# Designing a minibinder against sporulation protein YqfC

The site on YqfC, a sporulation protein from Eubacteriales, posed a problem of mixed chemistry. Its strands carried nonpolar side chains and a tyrosine, with acidic residues close by. A binder had to cover the greasy parts without stranding charges or backbone polar groups away from water.

Target sequence, possibly a single domain: MESIGRSLDIPQDTFGGCAHIELRGNREAIVDGCCGVLEYCDDAIALNTGRLTVRFRGCDLTILSMQNGQAVIKGMISSLEYGN

Starting 93-residue minibinder: GKKWRRRYFLLEYDKKTGNIKLMLLEKGGPPKIIYEDIDKKYTEEEAIELAKEEIKKALKGYKIKDIKVKLKFENENGIILVIIQVEYLEDEN

Backbone model:
């Protein structure tokens, strides 16, 4: 676990409530901090990450796996949207 | 005509309380609550089997091809999230 964010000068919510998203091309995304699923279709998956909704759009989308709040999304990803 | 449809339901199981909430996941809208029980404590296995029963009730009148757990994980708040996939036959109207 990275501890850089525990300095007293860093706002309390710098690491909490924010998604950490890794994209591997347009075929895979890894989302840390997933606490819920709001939408699940072949062309749209929306995840609750606390402060933000993260919505993937595309085709053949699926949640391949989830573990410890980390969601792995696979498919053809055409866009990523943030919302509240 | 008739067309096979695939739909996804979300079961939220709270490990601390044993409470459950079953929702239909839709495109473009918030999840729709199908069933919720905050009075009875369920085991995880009981919650999943109840969820499948409630899905069958919600799809009464349709021919169901398959109902299966696609995914299960626990979030950091002790809520087990279970994605249940159902395939059923629906009229194209």

All structures and binding changes described here were computed, and none was observed in an experiment. Each variant was made from, and compared with, the template, meaning the best design up to that point.

## 1. G28P and P31Y

The replacements G28P and P31Y together lowered predicted affinity. In the template, the backbone of binder Gly28 hydrogen-bonded to target Glu39, and binder Pro31, in the same loop, rested against target Leu38. The variant could not be placed reliably on the target. Proline restricts the backbone and lacks an amide hydrogen, so it may have disturbed the Glu39 bond, but either replacement could have been responsible.

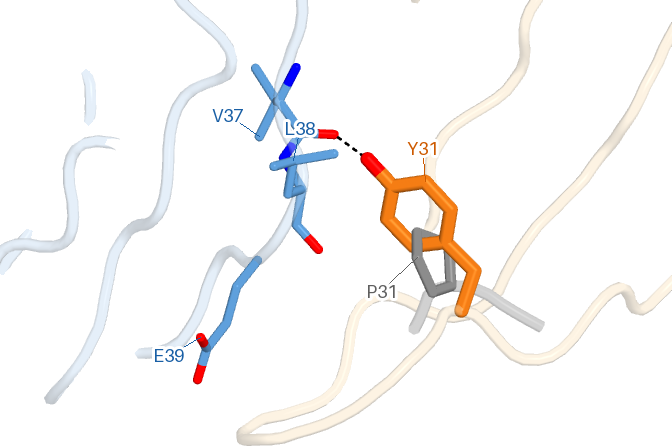
P31Y near target Val37, Leu38 and Glu39, with the old side chain gray, the new one orange and target residues blue. These views use one predicted model apiece and draw its polar contacts as dashes; some don't hold up in repeat predictions, and the text doesn't count them.

## 2. P31F

P31F alone gave a poorer predicted binder. No dependable pose emerged to show what became of the contact with target Leu38. Phenylalanine suits leucine chemically, so the cost may have come from losing proline's hold on the loop's shape.

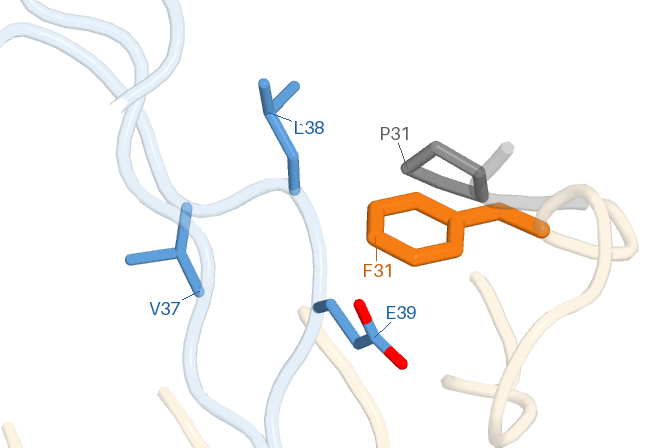
P31F beside target Val37, Leu38 and Glu39.

## 3. L10F and F73L

With L10F and F73L, the design underperformed in silico. Binder Leu10 had only grazed target Val37, while binder Phe73 had lain against target Met66. The new binding geometry was uncertain. Leucine may have covered methionine less well than a flat ring, though added bulk at position 10 could also have mattered.

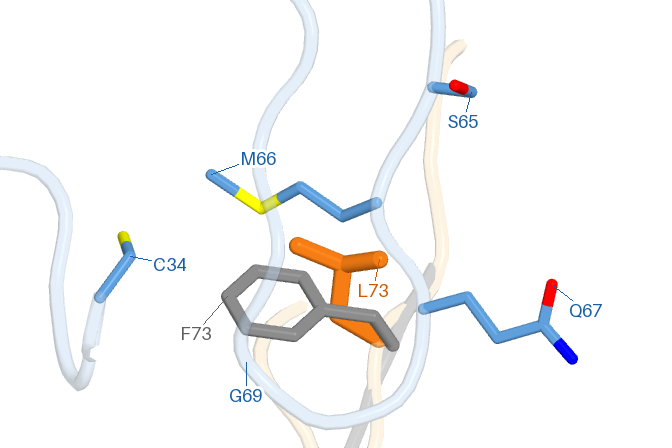
F73L near target Ser65, Met66 and Gln67, with the variant laid onto the template's pose.

## 4. L25V and F73I

The pair L25V and F73I was expected to hurt binding. Binder Leu25 had spanned target Val37, Leu38 and Tyr40, and Phe73 had covered target Met66. Both new side chains were smaller and β-branched and plausibly fell short of those partners, although there was no trustworthy pose to check.

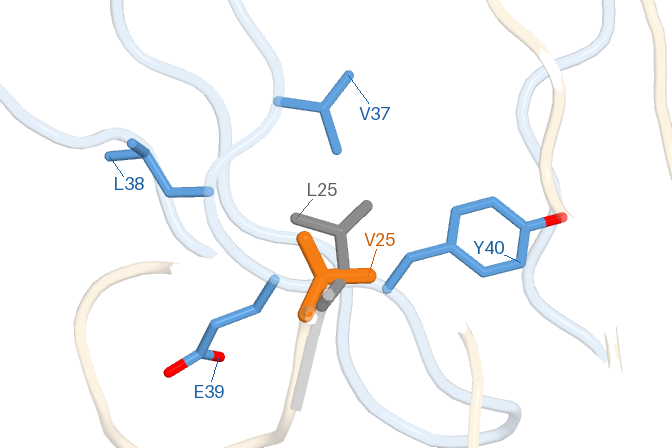
L25V with target Val37, Leu38, Glu39 and Tyr40.

## 5. L71A and F73L

Combining L71A with F73L decreased predicted affinity sharply. Binder Leu71 had sat against target Ile63 and Ser65, next to the Phe73 contact with target Met66. The variant's placement was unresolved, but shrinking both side chains probably removed much of the nonpolar cover over this target strand.

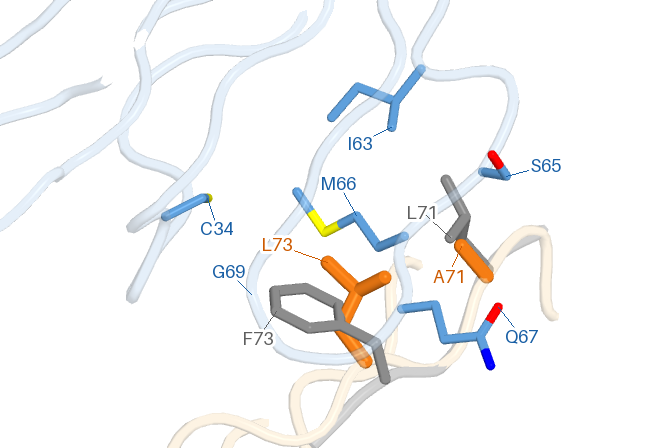
L71A and F73L near target Ile63, Ser65 and Met66, with the variant laid onto the template's pose.

## 6. K27A and L71R

The variant carrying K27A and L71R came out far behind in the prediction. Binder Lys27 had touched target Cys41 and formed a salt bridge with target Asp43, which alanine cannot do. Arginine at 71 brought a charge to the spot that had faced target Ile63. Either could have been costly, and no convincing complex was modelled.

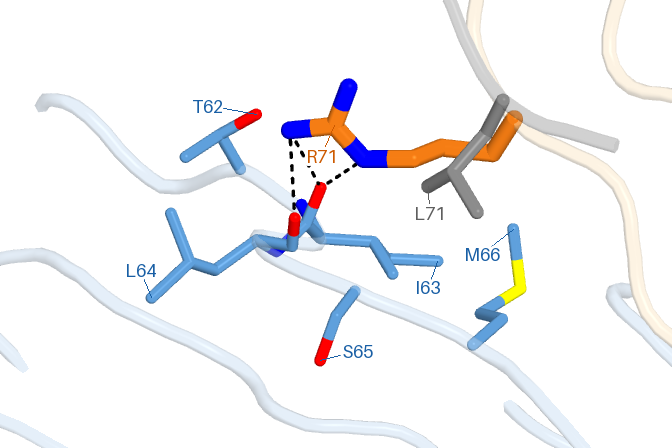
L71R beside target Ile63, Leu64, Ser65 and Met66.

## 7. Y8R

Y8R increased predicted affinity. Binder Tyr8, on the first strand, had packed against target Tyr40. Arginine kept that contact and added a salt bridge to target Asp42. The gain likely arose because its long side chain could lie against a ring while presenting a positive charge to the neighboring acid. This variant became the template.

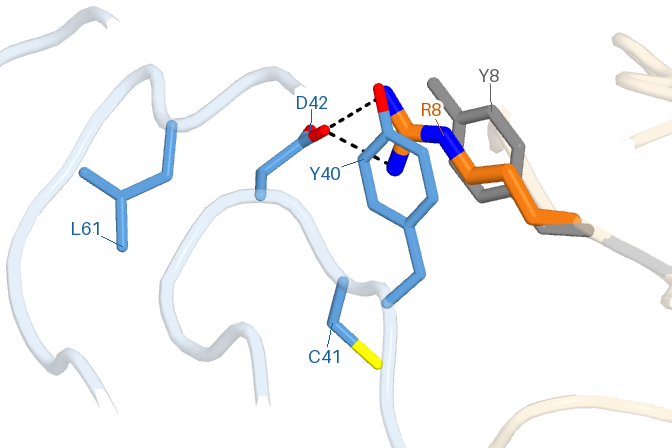
Y8R with target Tyr40, Cys41 and Asp42.

## 8. L25D and K70R

L25D with K70R made a much poorer predicted binder, with no reliable pose. Binder Leu25 had covered target Val37 through Tyr40, and binder Lys70 had touched target Tyr40 and hydrogen-bonded to target Thr62. K70R preserved charge, so suspicion fell mainly on aspartate, a poor match for a greasy patch beside target Glu39.

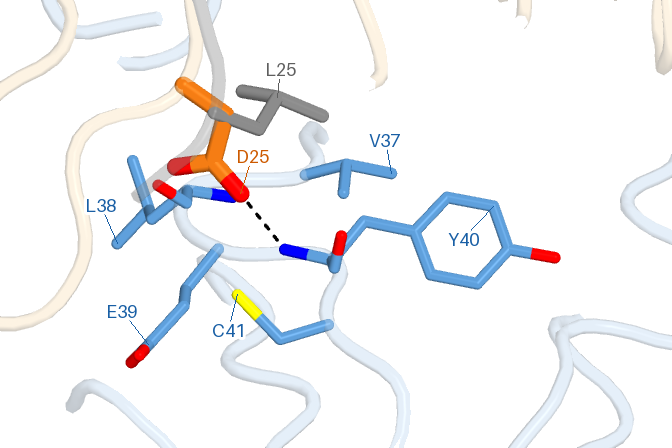
L25D against target Val37, Leu38, Glu39 and Tyr40.

## 9. Y13R and E76P

Together, Y13R and E76P outperformed the template in silico. Binder position 13 had no lasting target contact before or after. Pro76 brushed target Cys35, where Glu76 had made no stable contact, while binder Lys70 lost its packing against target Tyr40. These contacts explained little, though a stiffer loop or less negative charge near an acidic target might have helped. Both replacements were carried forward.

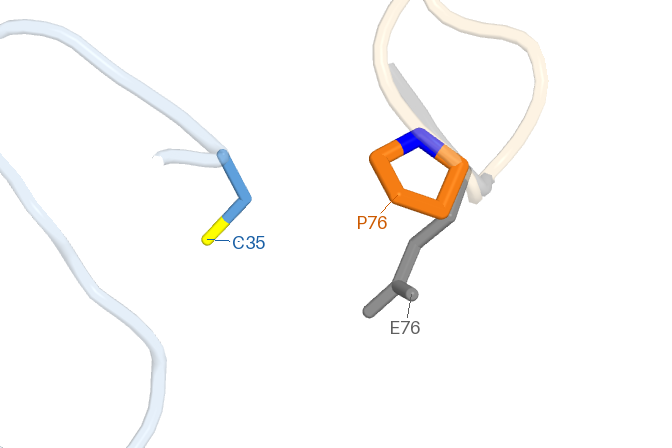
E76P near target Cys35.

## 10. L25F and L81N

L25F paired with L81N came out ahead in the prediction. Binder Phe25 packed against target Glu39 as well as Val37, Leu38 and Tyr40, which Leu25 had covered. Asn81 gave up leucine's faint contact with target Cys35 and Gly36.

Elsewhere, binder Phe73 gained target Val37, and Pro76 settled onto target Cys35. Binder Lys27 lost target Ala44, Pro31 eased off target Leu38, and Asn75 lost its hydrogen bond to the target Cys35 backbone. Broader coverage by the ring was a plausible cause of the gain, but was not isolated. Both replacements entered the template.

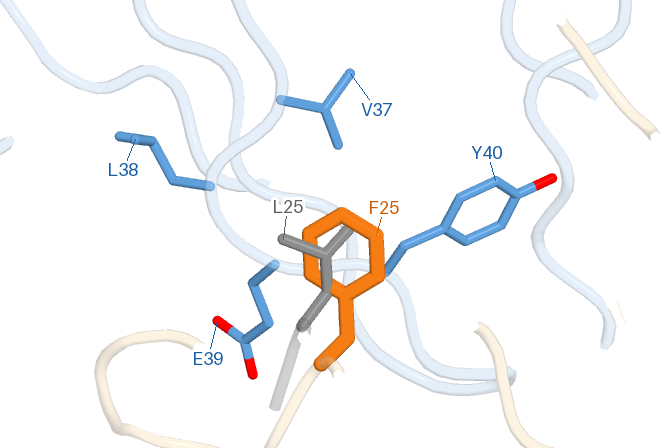
L25F over target Val37, Leu38, Glu39 and Tyr40.

## 11. E26M and L71E

E26M and L71E were expected to hurt binding severely. Binder Met26, like Glu26, only skimmed target Glu39 and Cys41. Leu71 had packed against target Ile63, Ser65 and Met66, whereas Glu71 made only glancing contacts along that strand. Binder Ile83 also lost target Val37. A carboxylate facing nonpolar side chains seemed the likelier culprit.

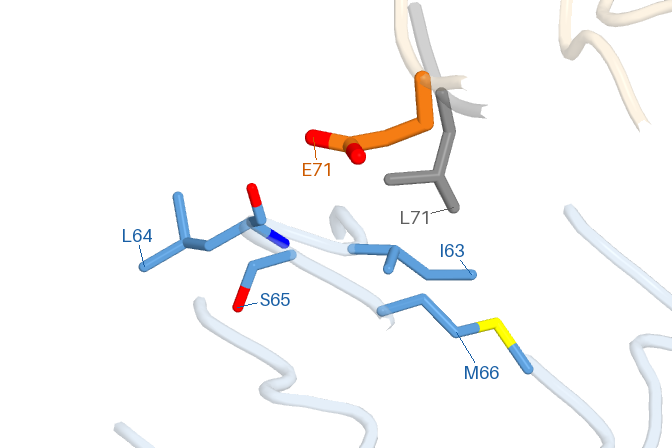
L71E beside target Ile63, Leu64, Ser65 and Met66.

## 12. P31F and I83T

Predicted affinity fell steeply with P31F and I83T. Binder Phe31 packed against target Leu38, which proline had barely reached in this template. Binder Thr83 kept isoleucine's contact with target Tyr40 but lost target Val37. The smaller, more polar threonine may have left a gap, although P31F had already underperformed alone and could have shared the blame.

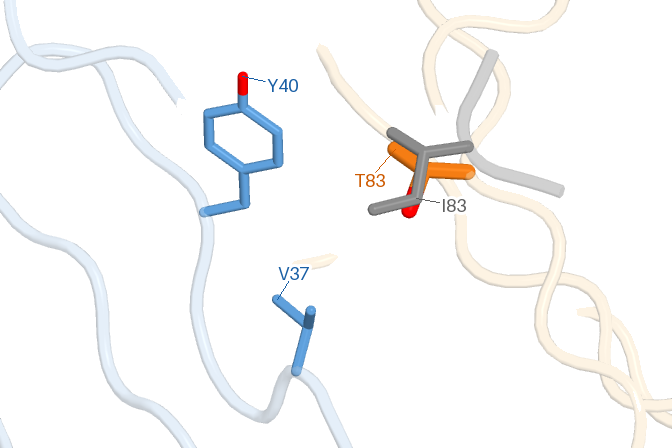
I83T with target Val37 and Tyr40.

## 13. M23F and F73Y

M23F with F73Y left predicted affinity about the same. Binder position 23 stayed clear of the target. Binder Tyr73 retained phenylalanine's contacts with target Val37 and Met66, added target Gly36, and hydrogen-bonded to the Val37 backbone. The new bond may only have repaid the cost of taking a hydroxyl out of water. The template was kept.

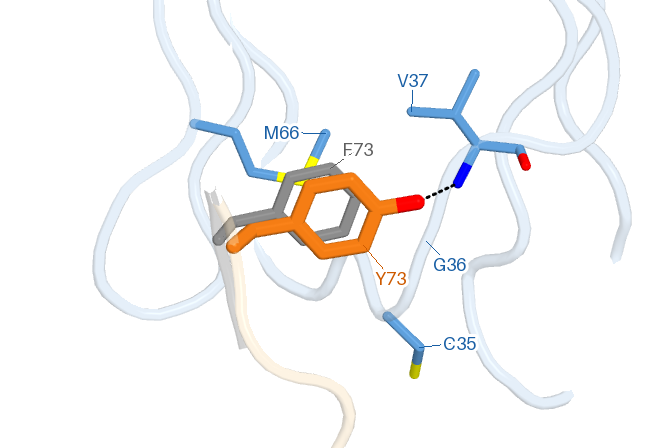
F73Y among target Cys35, Gly36, Val37 and Met66.

## 14. K21A and M23F

K21A and M23F performed about as well as the template in silico and were not kept. Neither position, on the binder's second strand, had held a target contact. Ala21 now met target Ile4, and Phe23 met target Gly5 and Leu8. These contacts near the target's N-terminus, outside the main site, apparently added little.

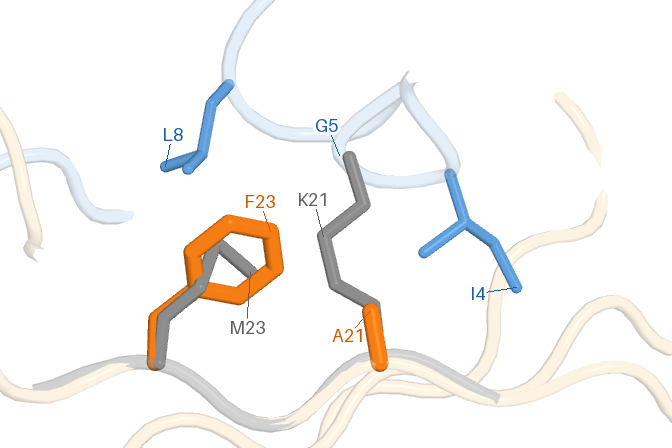
M23F and K21A near target Ile4, Gly5 and Leu8, with the old binder laid onto the new pose.

## 15. Q85E

Q85E made no appreciable difference to predicted binding. Neither side chain engaged the target from this spot on the binder's fifth strand, which probably explained the tolerance of a new charge. Binder Lys70 gained a hydrogen bond to target Thr62, but the template stayed in place.

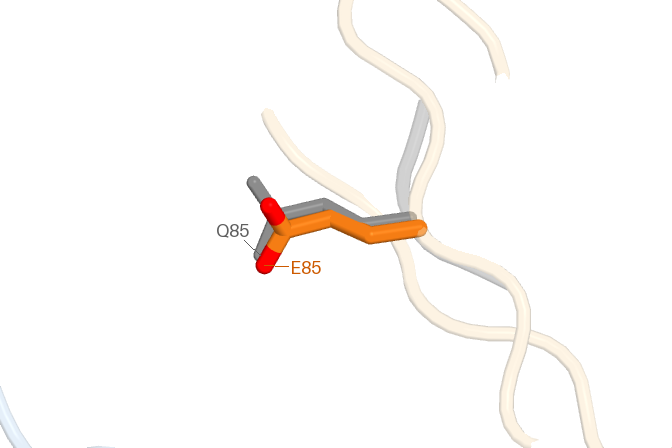
Q85E, with no target residue close enough to be drawn.

## 16. F25Y and L71Q

F25Y combined with L71Q came out behind in the prediction. Binder Tyr25 preserved the ring's contacts and added a hydrogen bond to the backbone of target Val37. Binder Gln71 packed against target Ile63 and bonded to its backbone, but lost target Ser65 and Met66. Two new hydrogen bonds apparently did not offset the lost packing or the burial of polar groups.

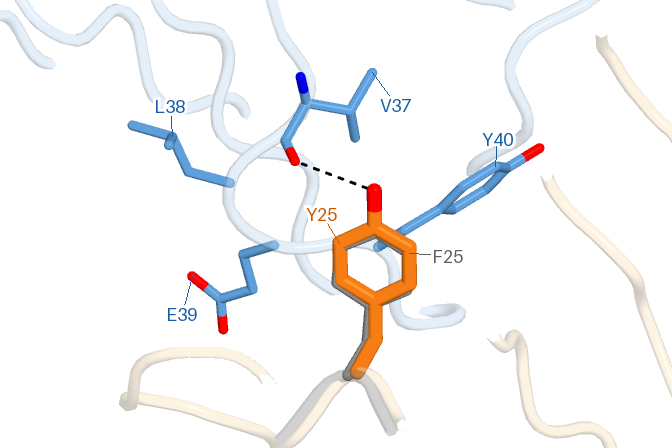
F25Y over target Val37, Leu38, Glu39 and Tyr40.

## What the target wanted from a binder

The best design was variant 10, carrying Y8R, Y13R, L25F, E76P and L81N. It was a far better predicted binder than the start, with a confidently modelled interface.

Final sequence: GKKWRRRRFLLERDKKTGNIKLMLFEKGGPPKIIYEDIDKKYTEEEAIELAKEEIKKALKGYKIKDIKVKLKFENPNGIINVIIQVEYLEDEN

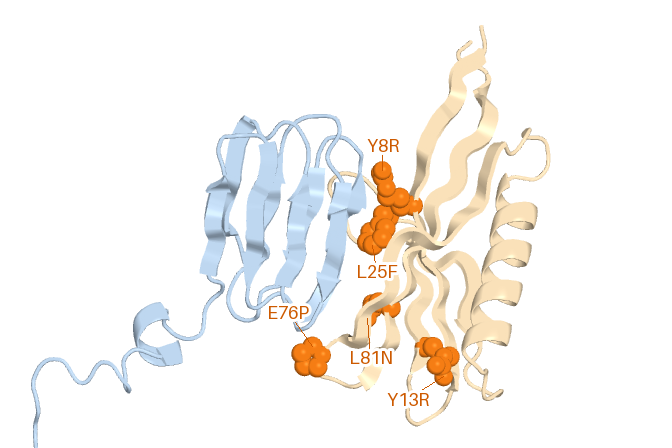
The final complex, with the target pale blue, the binder pale orange and side chains that differ from the start as orange spheres.

The predictions favored a nonpolar center with sizable side chains. Binder Phe25 covered target Val37 through Tyr40, Leu71 covered Ile63, Ser65 and Met66, Phe73 bridged Val37 and Met66, and Ile83 met Val37 and Tyr40. An aromatic ring appeared to suit position 73, where tyrosine was tolerated.

Around that center, they favored positive charges facing the target's acidic loop: binder Arg6 and Arg8 paired with Asp42, and Lys27 with Asp43. Binder Gly28 supplied a backbone hydrogen bond to target Glu39, and Pro76 rested on target Cys35.

The predictions argued against aromatic replacements for binder Pro31 and against smaller or charged side chains in the center. Every variant that replaced Leu71 fell behind, although each also carried a second replacement. Extra hydrogen bonds or peripheral contacts did not reliably improve predicted affinity, and trading away nonpolar packing to obtain them was best avoided.